# Stepwise mutation of a nanobody against a VapC toxin

The target was a type II toxin-antitoxin system VapC family toxin from Oscillospiraceae.

Target sequence: MKKVVFDTNVILNAAMGRDGSEMAQQLIQSVVDGEIAGTVTANSITDIHYIVKKRAGDEKARMVVYNVLALFDIAPVDGDACSMALNTDMSDYEDAVLAVCAAREGADYIATNDEGLIKAKGSPVTALRPGDVMKAIVDR

Starting nanobody, numbered sequentially along the chain: QVQLVESGGGLVQAGGSLRLSCAASGSILRNSIMGWYRQAPGKQRELVAAITSGGSTKYADSVKGRFTLSRDNAKNTVYLQMNSLKPEDTAVYYCNVETILQYWGQGTQVTVSS

Structure prediction before any mutation:
Amino acid sequence: MKKVVFDTNVILNAAMGRDGSEMAQQLIQSVVDGEIAGTVTANSITDIHYIVKKRAGDEKARMVVYNVLALFDIAPVDGDACSMALNTDMSDYEDAVLAVCAAREGADYIATNDEGLIKAKGSPVTALRPGDVMKAIVDR
Amino acid sequence: QVQLVESGGGLVQAGGSLRLSCAASGSILRNSIMGWYRQAPGKQRELVAAITSGGSTKYADSVKGRFTLSRDNAKNTVYLQMNSLKPEDTAVYYCNVETILQYWGQGTQVTVSS
């Protein structure tokens, strides 16, 4: 079973039904169907709650968070991850923390829409757009 | 692999009643919002009623007092009891289930003749 760490923006784009979210929705559906193991970092949970509450209210924010916690593994973000992220060659510290956490979880891919993370030098885990993750899972 | 099966639509005289049901299957139903939307020709889809897994409900103002939404968590089924139907209730009624994602039924026609 392939393991995919989801960047916050992939969960948010799918939950809010934004334009261009169709591949993110399909990839999340693969987690729902038990075809892949989905993981989010612990700090992504707080970001998801904040943004969904701001845009769509408390009830929806709590429902999305509850279902993410039920369906996804939660990768810890601890002091060791923060320290390891400083030792990468990655220029964006937040992306480096995500990538280090993904590596510790044994992730096959990071799903993200962030061009900087996709093209990042020194990432220990391959980052791809949701559609490219879907293709990589099927082709293997 | 989520399936929503709607039933109970049809033709009814004004003042009559219908009961819609929507059964959901698949692994999506923990802590969901379930409900009904409707769309009349040439109009936007609008919320009719929604219910959380804990039993909290919300109704469109146009249906309050006439429609009652209930939910059977064991069967993953939501029911819309529609009483005192009016011609303006004529629409295609869509079952909706929301978790992280939204899932939609194919729709069931409700026609209320005067």
């Amino acid at each position: 079973m392939k393991k995919v760490v989801f960047d916050t923006n992939v969960i948010l784009n799918a939950a809010m039904g934004r334009d261009g979210s169709e591949m993110a929705q399909q990839l999340i559906q693969s987690v729902v169907d038990g075809e892949i193991a989905g993981t989010v970092t612990a700090n992504s949970i707080t970001d998801i709650h904040y943004i969904v509450k701001k845009r769509a209210g408390d009830e929806k924010a709590r429902m999305v968070v509850y279902n993410v916690l039920a369906l996804f593994d939660i990768a810890p973000v601890d002091g060791d991850a923060c320290s390891m992220a400083l030792n990468t060659d990655m220029s964006d510290y937040e992306d480096a923390v995500l990538a280090v956490c993904a590596a510790r979880e044994g992730a096959d891919y990071i799903a993200t829409n962030d061009e900087g993370l996709i093209k990042a030098k020194g990432s220990p885990v391959t980052a791809l757009r949701p559609g490219d993750v879907m293709k990589a899972i099927v082709d293997r | 692999q989520v399936q929503l099966v709607e039933s109970g639509g049809g033709l009814v005289q004004a003042g009559g009643s219908l009961r819609l049901s929507c059964a959901a299957s698949g692994s999506i139903l923990r802590n969901s919002i379930m409900g009904w939307y409707r769309q009349a020709p040439g109009k936007q889809r609008e919320l009719v009623a929604a219910i959380t897994s804990g039993g909290s409900t919300k109704y469109a103002d146009s249906v309050k007092g006439r429609f009652t939404l209930s939910r059977d968590n064991a069967k993953n089924t939501v029911y819309l009891q529609m009483n005192s139907l009016k011609p303006e209730d004529t629409a295609v009624y869509y079952c909706n289930v929301e978790t992280i994602l939204q899932y939609w039924g194919q729709g069931t026609q409700v026609t209320v003749s005067s």

All structures and binding outcomes described here were computed, and none was measured.

## Step 1: S27R and R30T

With S27R and R30T in CDR1, the modelled interface improved, and this became the working design. Binder S27 had hydrogen-bonded to the backbone of target V32. Arginine kept that bond and also lay against the valine, as its long aliphatic stem allows. Binder R30 had only grazed target A70, and threonine found no lasting partner.

Elsewhere, binder L29 settled against target N67 and L71, and binder T52 against target E59, while binder I100 lost touch with target I28. The new contacts offered a plausible explanation, though neither mutation could be credited alone.

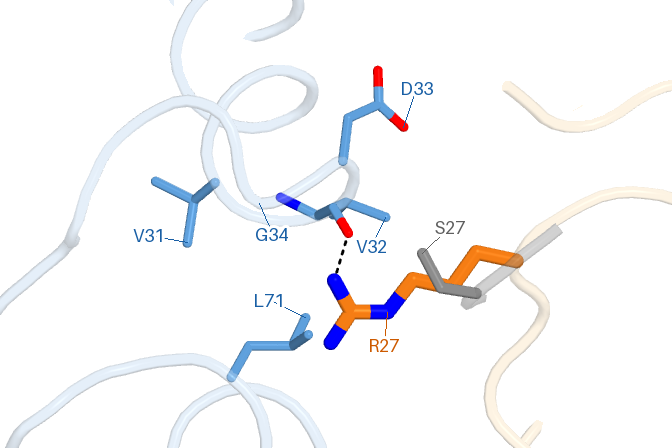
S27R beside target V32, D33 and L71, with the old side chain in gray, the new one in orange and target residues in blue. In every panel, a dashed line is a polar contact in that particular model; some don't hold up in repeat predictions, and the text doesn't count them.

## Step 2: T30R and I33T

The CDR1 pair T30R and I33T performed about as well in silico as the working design and was not kept. Position 30 had no stable contact as either residue. Binder I33 had rested on target M63, which the smaller, more polar threonine scarcely reached, and the backbone of binder Q1 lost its hydrogen bond to target D33. Neither loss seemed to matter much, unless the restored arginine masked a cost.

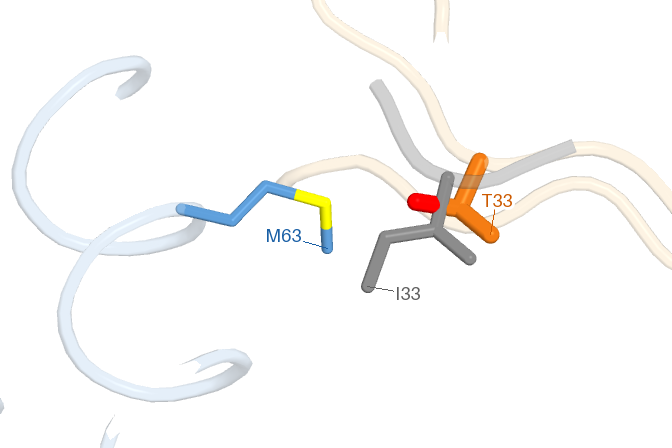
I33T next to target M63.

## Step 3: S32E

S32E, also in CDR1, underperformed in silico and was dropped. The serine had brushed target M63, and the glutamate merely brushed target N67, so the added charge found no salt bridge. Binder I100 regained target I28, but binder N31 lost its backbone hydrogen bond to target N67, and binder L101 lost contact with target A14. The cost probably came from unsettling other parts of the interface.

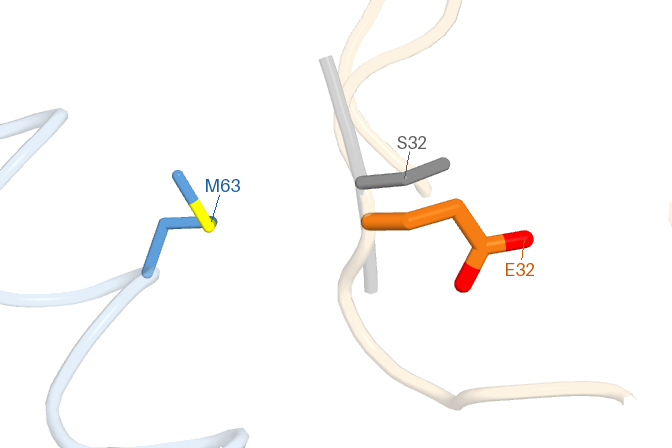
S32E near target M63.

## Step 4: Y103R

The modelled interface deteriorated with Y103R in CDR3, so the tyrosine stayed. It had both hydrogen-bonded to target Q29 and lain against it, whereas arginine kept only the bond. Binder I100 again recovered target I28, but the bond from binder Q1 to target D33 and the contact of binder L101 with target A14 disappeared. A hydrogen bond alone apparently could not replace a ring that also covered the glutamine.

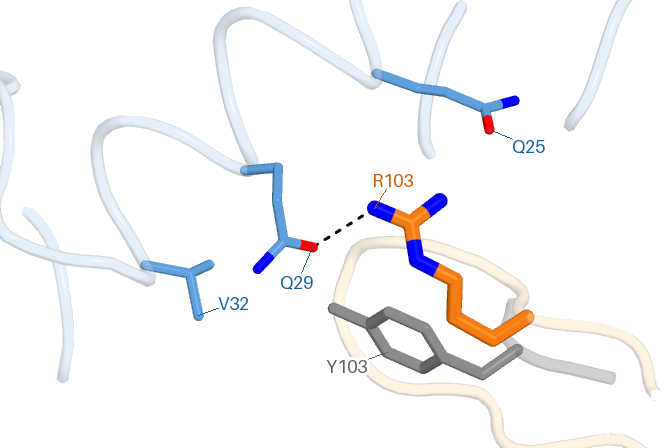
Y103R with target Q25, Q29 and V32.

## Step 5: L101F

L101F in CDR3 outperformed the working design in silico by a wide margin and replaced it. The leucine had sat against target A14, Q25, I28 and Q29, all in helices. Phenylalanine kept A14, Q25 and I28 but gave up Q29.

CDR1 engaged more closely too. Binder R27 gained a backbone hydrogen bond to target Q29, and binder N31 added a side-chain hydrogen bond and close packing with target N67. Binder Q1 and T52 let go of target D33 and E59, respectively. This mutation came alone, so the gain belonged to it. My reading is that the broad, rigid ring suited this partly hydrophobic patch and seated the whole nanobody better.

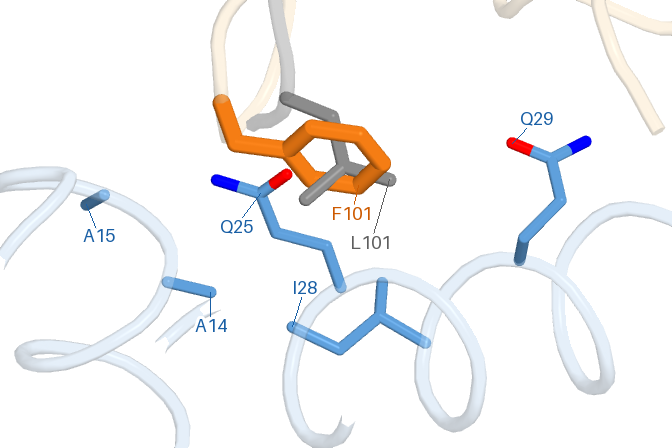
L101F among target A14, A15, Q25, I28 and Q29.

## Step 6: N31Y and Y103S

Combining N31Y in CDR1 with Y103S in CDR3 made the modelled interface deteriorate sharply, and both were discarded. Tyrosine at 31 still touched target Y66 and kept the backbone bond to target N67, but lacked the asparagine's side-chain bond and packing there. Serine at 103 was apparently too short to hold target Q29, and binder R27 also lost its bond to that residue. Either mutation could have been responsible.

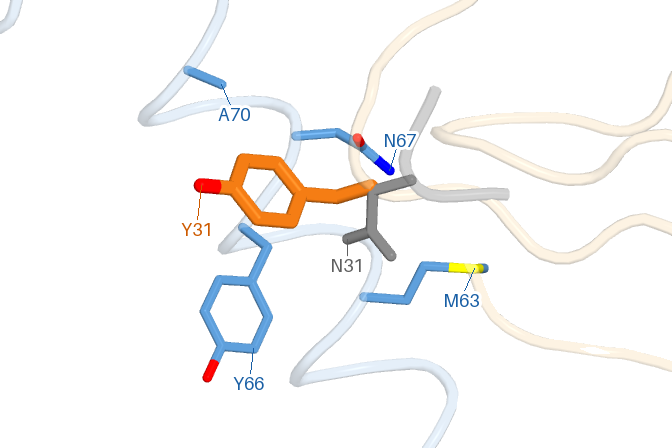
N31Y with target M63, Y66, N67 and A70.

## Step 7: L29M

L29M in CDR1 left the modelled interface essentially level, and leucine was retained. Methionine preserved the leucine's contacts with target N67 and L71 and also reached target V32. The site evidently accepted a flexible hydrophobic side chain of similar size, but the extra reach brought no predicted benefit.

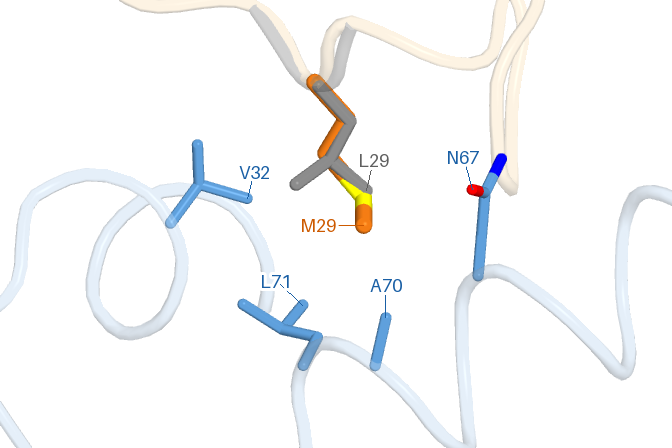
L29M with target V32, N67, A70 and L71.

## Step 8: R27K, I33M and T99E

A variant carrying R27K and I33M in CDR1 and T99E in CDR3 underperformed badly in silico and was set aside. Lysine still lay against target V32 but lost the arginine's hydrogen bonds to target Q29 and the V32 backbone. Binder N31 also lost its side-chain hold on target N67.

Methionine at 33 touched target M63 as isoleucine had, and glutamate at 99, like threonine, only skimmed target M63, V64 and N67. The contacts thus pointed toward position 27, where positive charge alone may not suffice, although a cost from the other mutations could not be excluded.

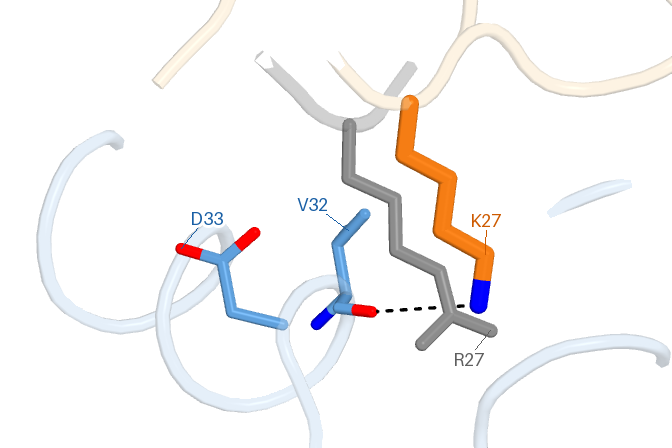
R27K beside target V32 and D33.

## Step 9: I100V, F101I and Q102S

When CDR3 received I100V, F101I and Q102S together, the modelled interface deteriorated severely, and the working design stood. Valine kept the contacts of binder I100 with target I28, N67 and V68, and added a backbone-to-backbone hydrogen bond with target A15. Isoleucine at 101 held target Q25 and I28 but traded A14 for Q29. Position 102 remained marginal, grazing target Q25 before and both A14 and Q25 afterward.

The CDR1 contacts that had arrived with F101 all vanished. That fitted the idea that the ring helped seat CDR1, though these mutations were not separated.

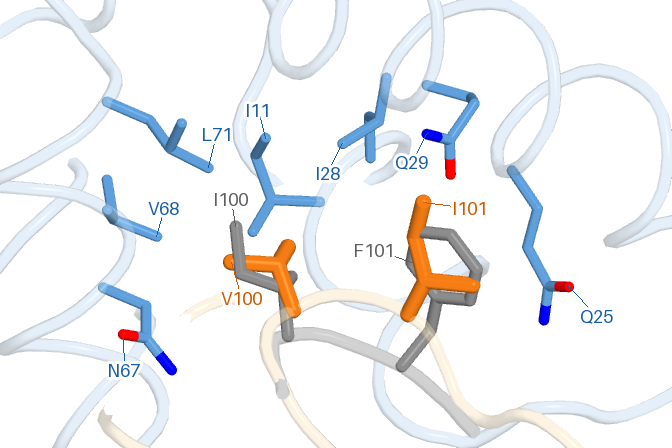
I100V and F101I among target I11, Q25, I28, Q29, N67, V68 and L71.

## Step 10: N31D

On its own, N31D in CDR1 underperformed heavily in silico and was rejected. Aspartate kept the contact with target Y66 and the backbone bond to target N67, but lost the side-chain bond and packing with N67, just as tyrosine had. Aspartate nearly matches asparagine in shape, yet it is charged and its side chain cannot donate a hydrogen bond. The site therefore seemed to need a compact, neutral amide.

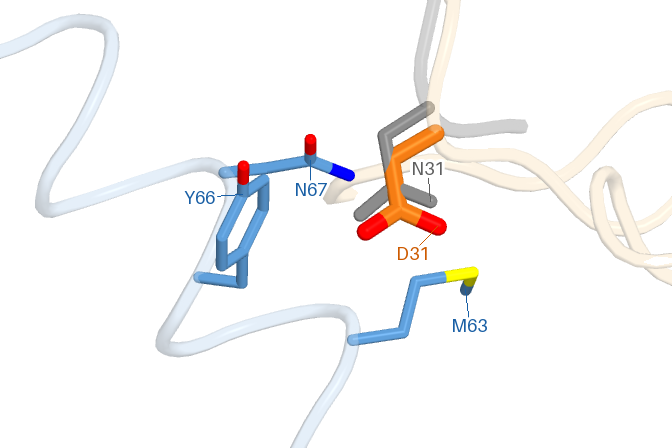
N31D with target M63, Y66 and N67.

## Step 11: R27S, L29F and Y103H

R27S and L29F in CDR1, together with Y103H in CDR3, caused a steep deterioration of the modelled interface and were not adopted. Serine still touched target V32 but exchanged the arginine's hydrogen bonds for a bond to target D33. Phenylalanine at 29, perhaps too bulky or rigid, lost target N67 and L71, and histidine at 103 hardly reached target Q29. Binder N31 loosened from target N67, and binder E98 no longer nestled against target K60. With losses this widespread, no single cause stood out.

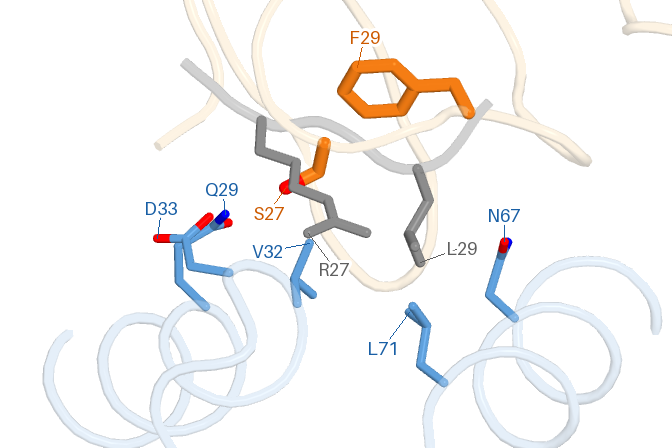
R27S and L29F with target Q29, V32, D33, N67 and L71.

## Step 12: R27Y

R27Y in CDR1 greatly underperformed the working design in silico, so arginine remained. Tyrosine, like lysine and serine, touched target V32 without the hydrogen bonds to its backbone or to target Q29. Binder N31 lost its side-chain contacts with target N67, and binder I100 left target I28. The returning bond between binder Q1 and target D33 did not compensate. This isolated mutation suggested that arginine's combination of reach and hydrogen-bond donors helped anchor CDR1.

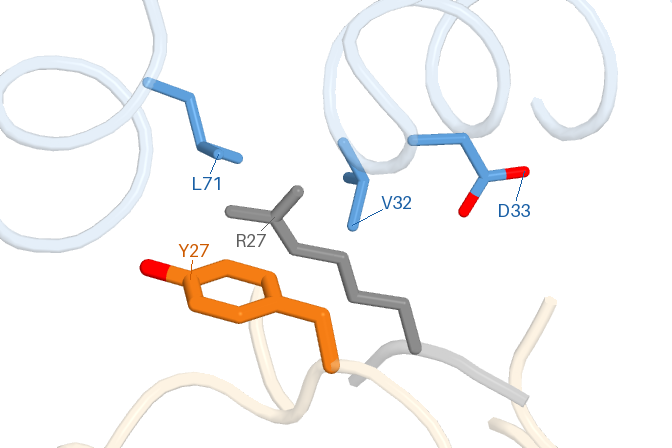
R27Y near target V32, D33 and L71.

## Step 13: S56D, T57A and E98D

With S56D and T57A in CDR2 and E98D in CDR3, the modelled interface improved, and all were carried into the working design. Positions 56 and 57 made no lasting target contact before or after. Aspartate at 98 preserved the glutamate's salt bridge to target K60 and its packing against K60 and M63.

The gains appeared next door, where binder K58 formed a salt bridge with target E59 and the backbone of binder T99 hydrogen-bonded to target N67. The shorter acid may have drawn CDR3 closer, or the CDR2 mutations may have repositioned K58, but neither possibility was tested alone.

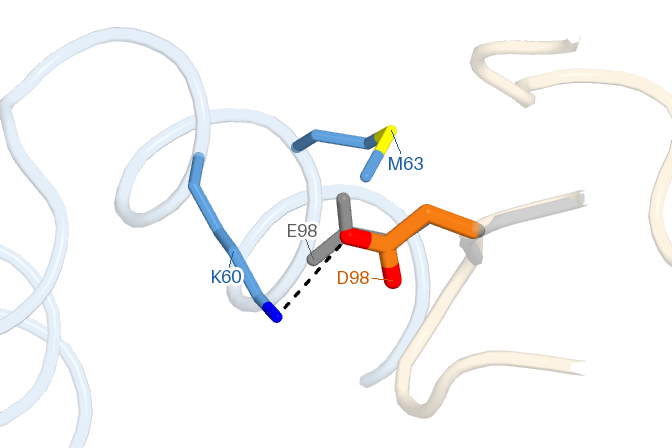
E98D with target K60 and M63.

## Step 14: L29A, F101M and Y103F

The modelled interface deteriorated markedly under L29A in CDR1 plus F101M and Y103F in CDR3, and none was kept. Alanine retained target N67 but fell short of L71. Methionine at 101 touched target A14, Q25, I28 and Q29, much as the original leucine had. Phenylalanine at 103, lacking the hydroxyl, lost the hydrogen bond to target Q29 and only grazed it. Binder N31's side-chain contacts and binder T99's backbone bond with target N67 also went. Any of these mutations could have contributed.

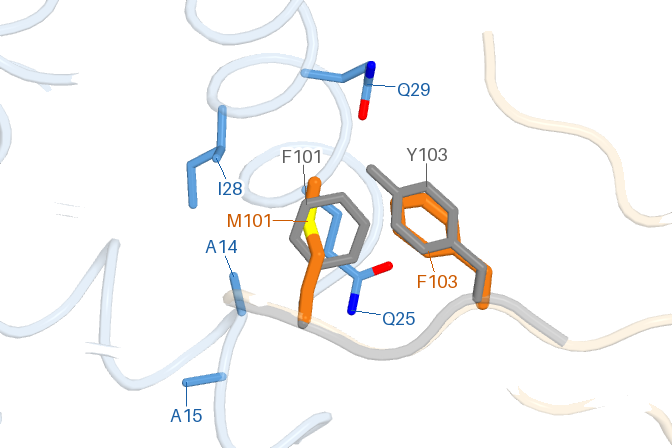
F101M and Y103F with target A14, A15, Q25, I28 and Q29.

## Step 15: I33F

I33F in CDR1 made no appreciable difference in silico, and isoleucine stayed. The ring kept target M63 and extended to target E59 and K60. Together with the neutral result involving threonine, this suggested a tolerant position where extra contact earned little.

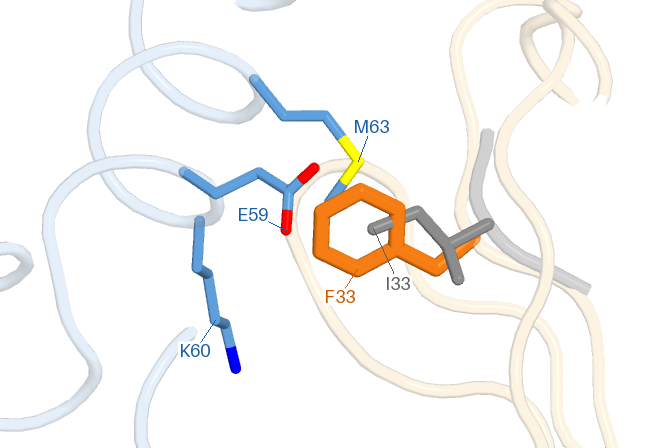
I33F with target E59, K60 and M63.

## The best design and what the target wants

The best design came from step 13 and carried S27R, R30T, S56D, T57A, E98D and L101F. It far outperformed the starting nanobody in silico, and its interface was predicted with confidence.

Final sequence: QVQLVESGGGLVQAGGSLRLSCAASGRILTNSIMGWYRQAPGKQRELVAAITSGGDAKYADSVKGRFTLSRDNAKNTVYLQMNSLKPEDTAVYYCNVDTIFQYWGQGTQVTVSS

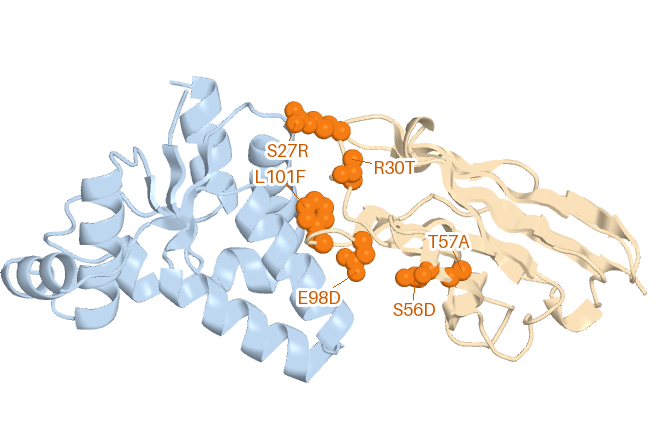
The final complex, with the target in pale blue, the binder in pale orange and side chains that differ from the start as orange spheres.

The predictions favored a binder that gripped the target's helices mainly through CDR1 and CDR3. Single mutations gave the firmest guidance: phenylalanine at binder 101 against target A14, Q25 and I28, arginine at 27 for target V32 and Q29, asparagine at 31 for target Y66 and N67, and tyrosine at 103 to both cover and hydrogen-bond target Q29.

Supporting these, the favored models had leucine or methionine at binder 29 against target L71, and isoleucine at 100 against target I28, N67 and V68. They also paired an acid at binder 98 with target K60, and binder K58 with target E59. Binder positions 30 and 33 appeared more forgiving.

The predictions argued against acids at binder 31 or 32, against replacing R27 or Y103, and, less directly, against aliphatic residues at 101 or a very small or aromatic one at 29. Above all, they disfavored loosening binder N31 from target N67, a loss shared by every severe setback.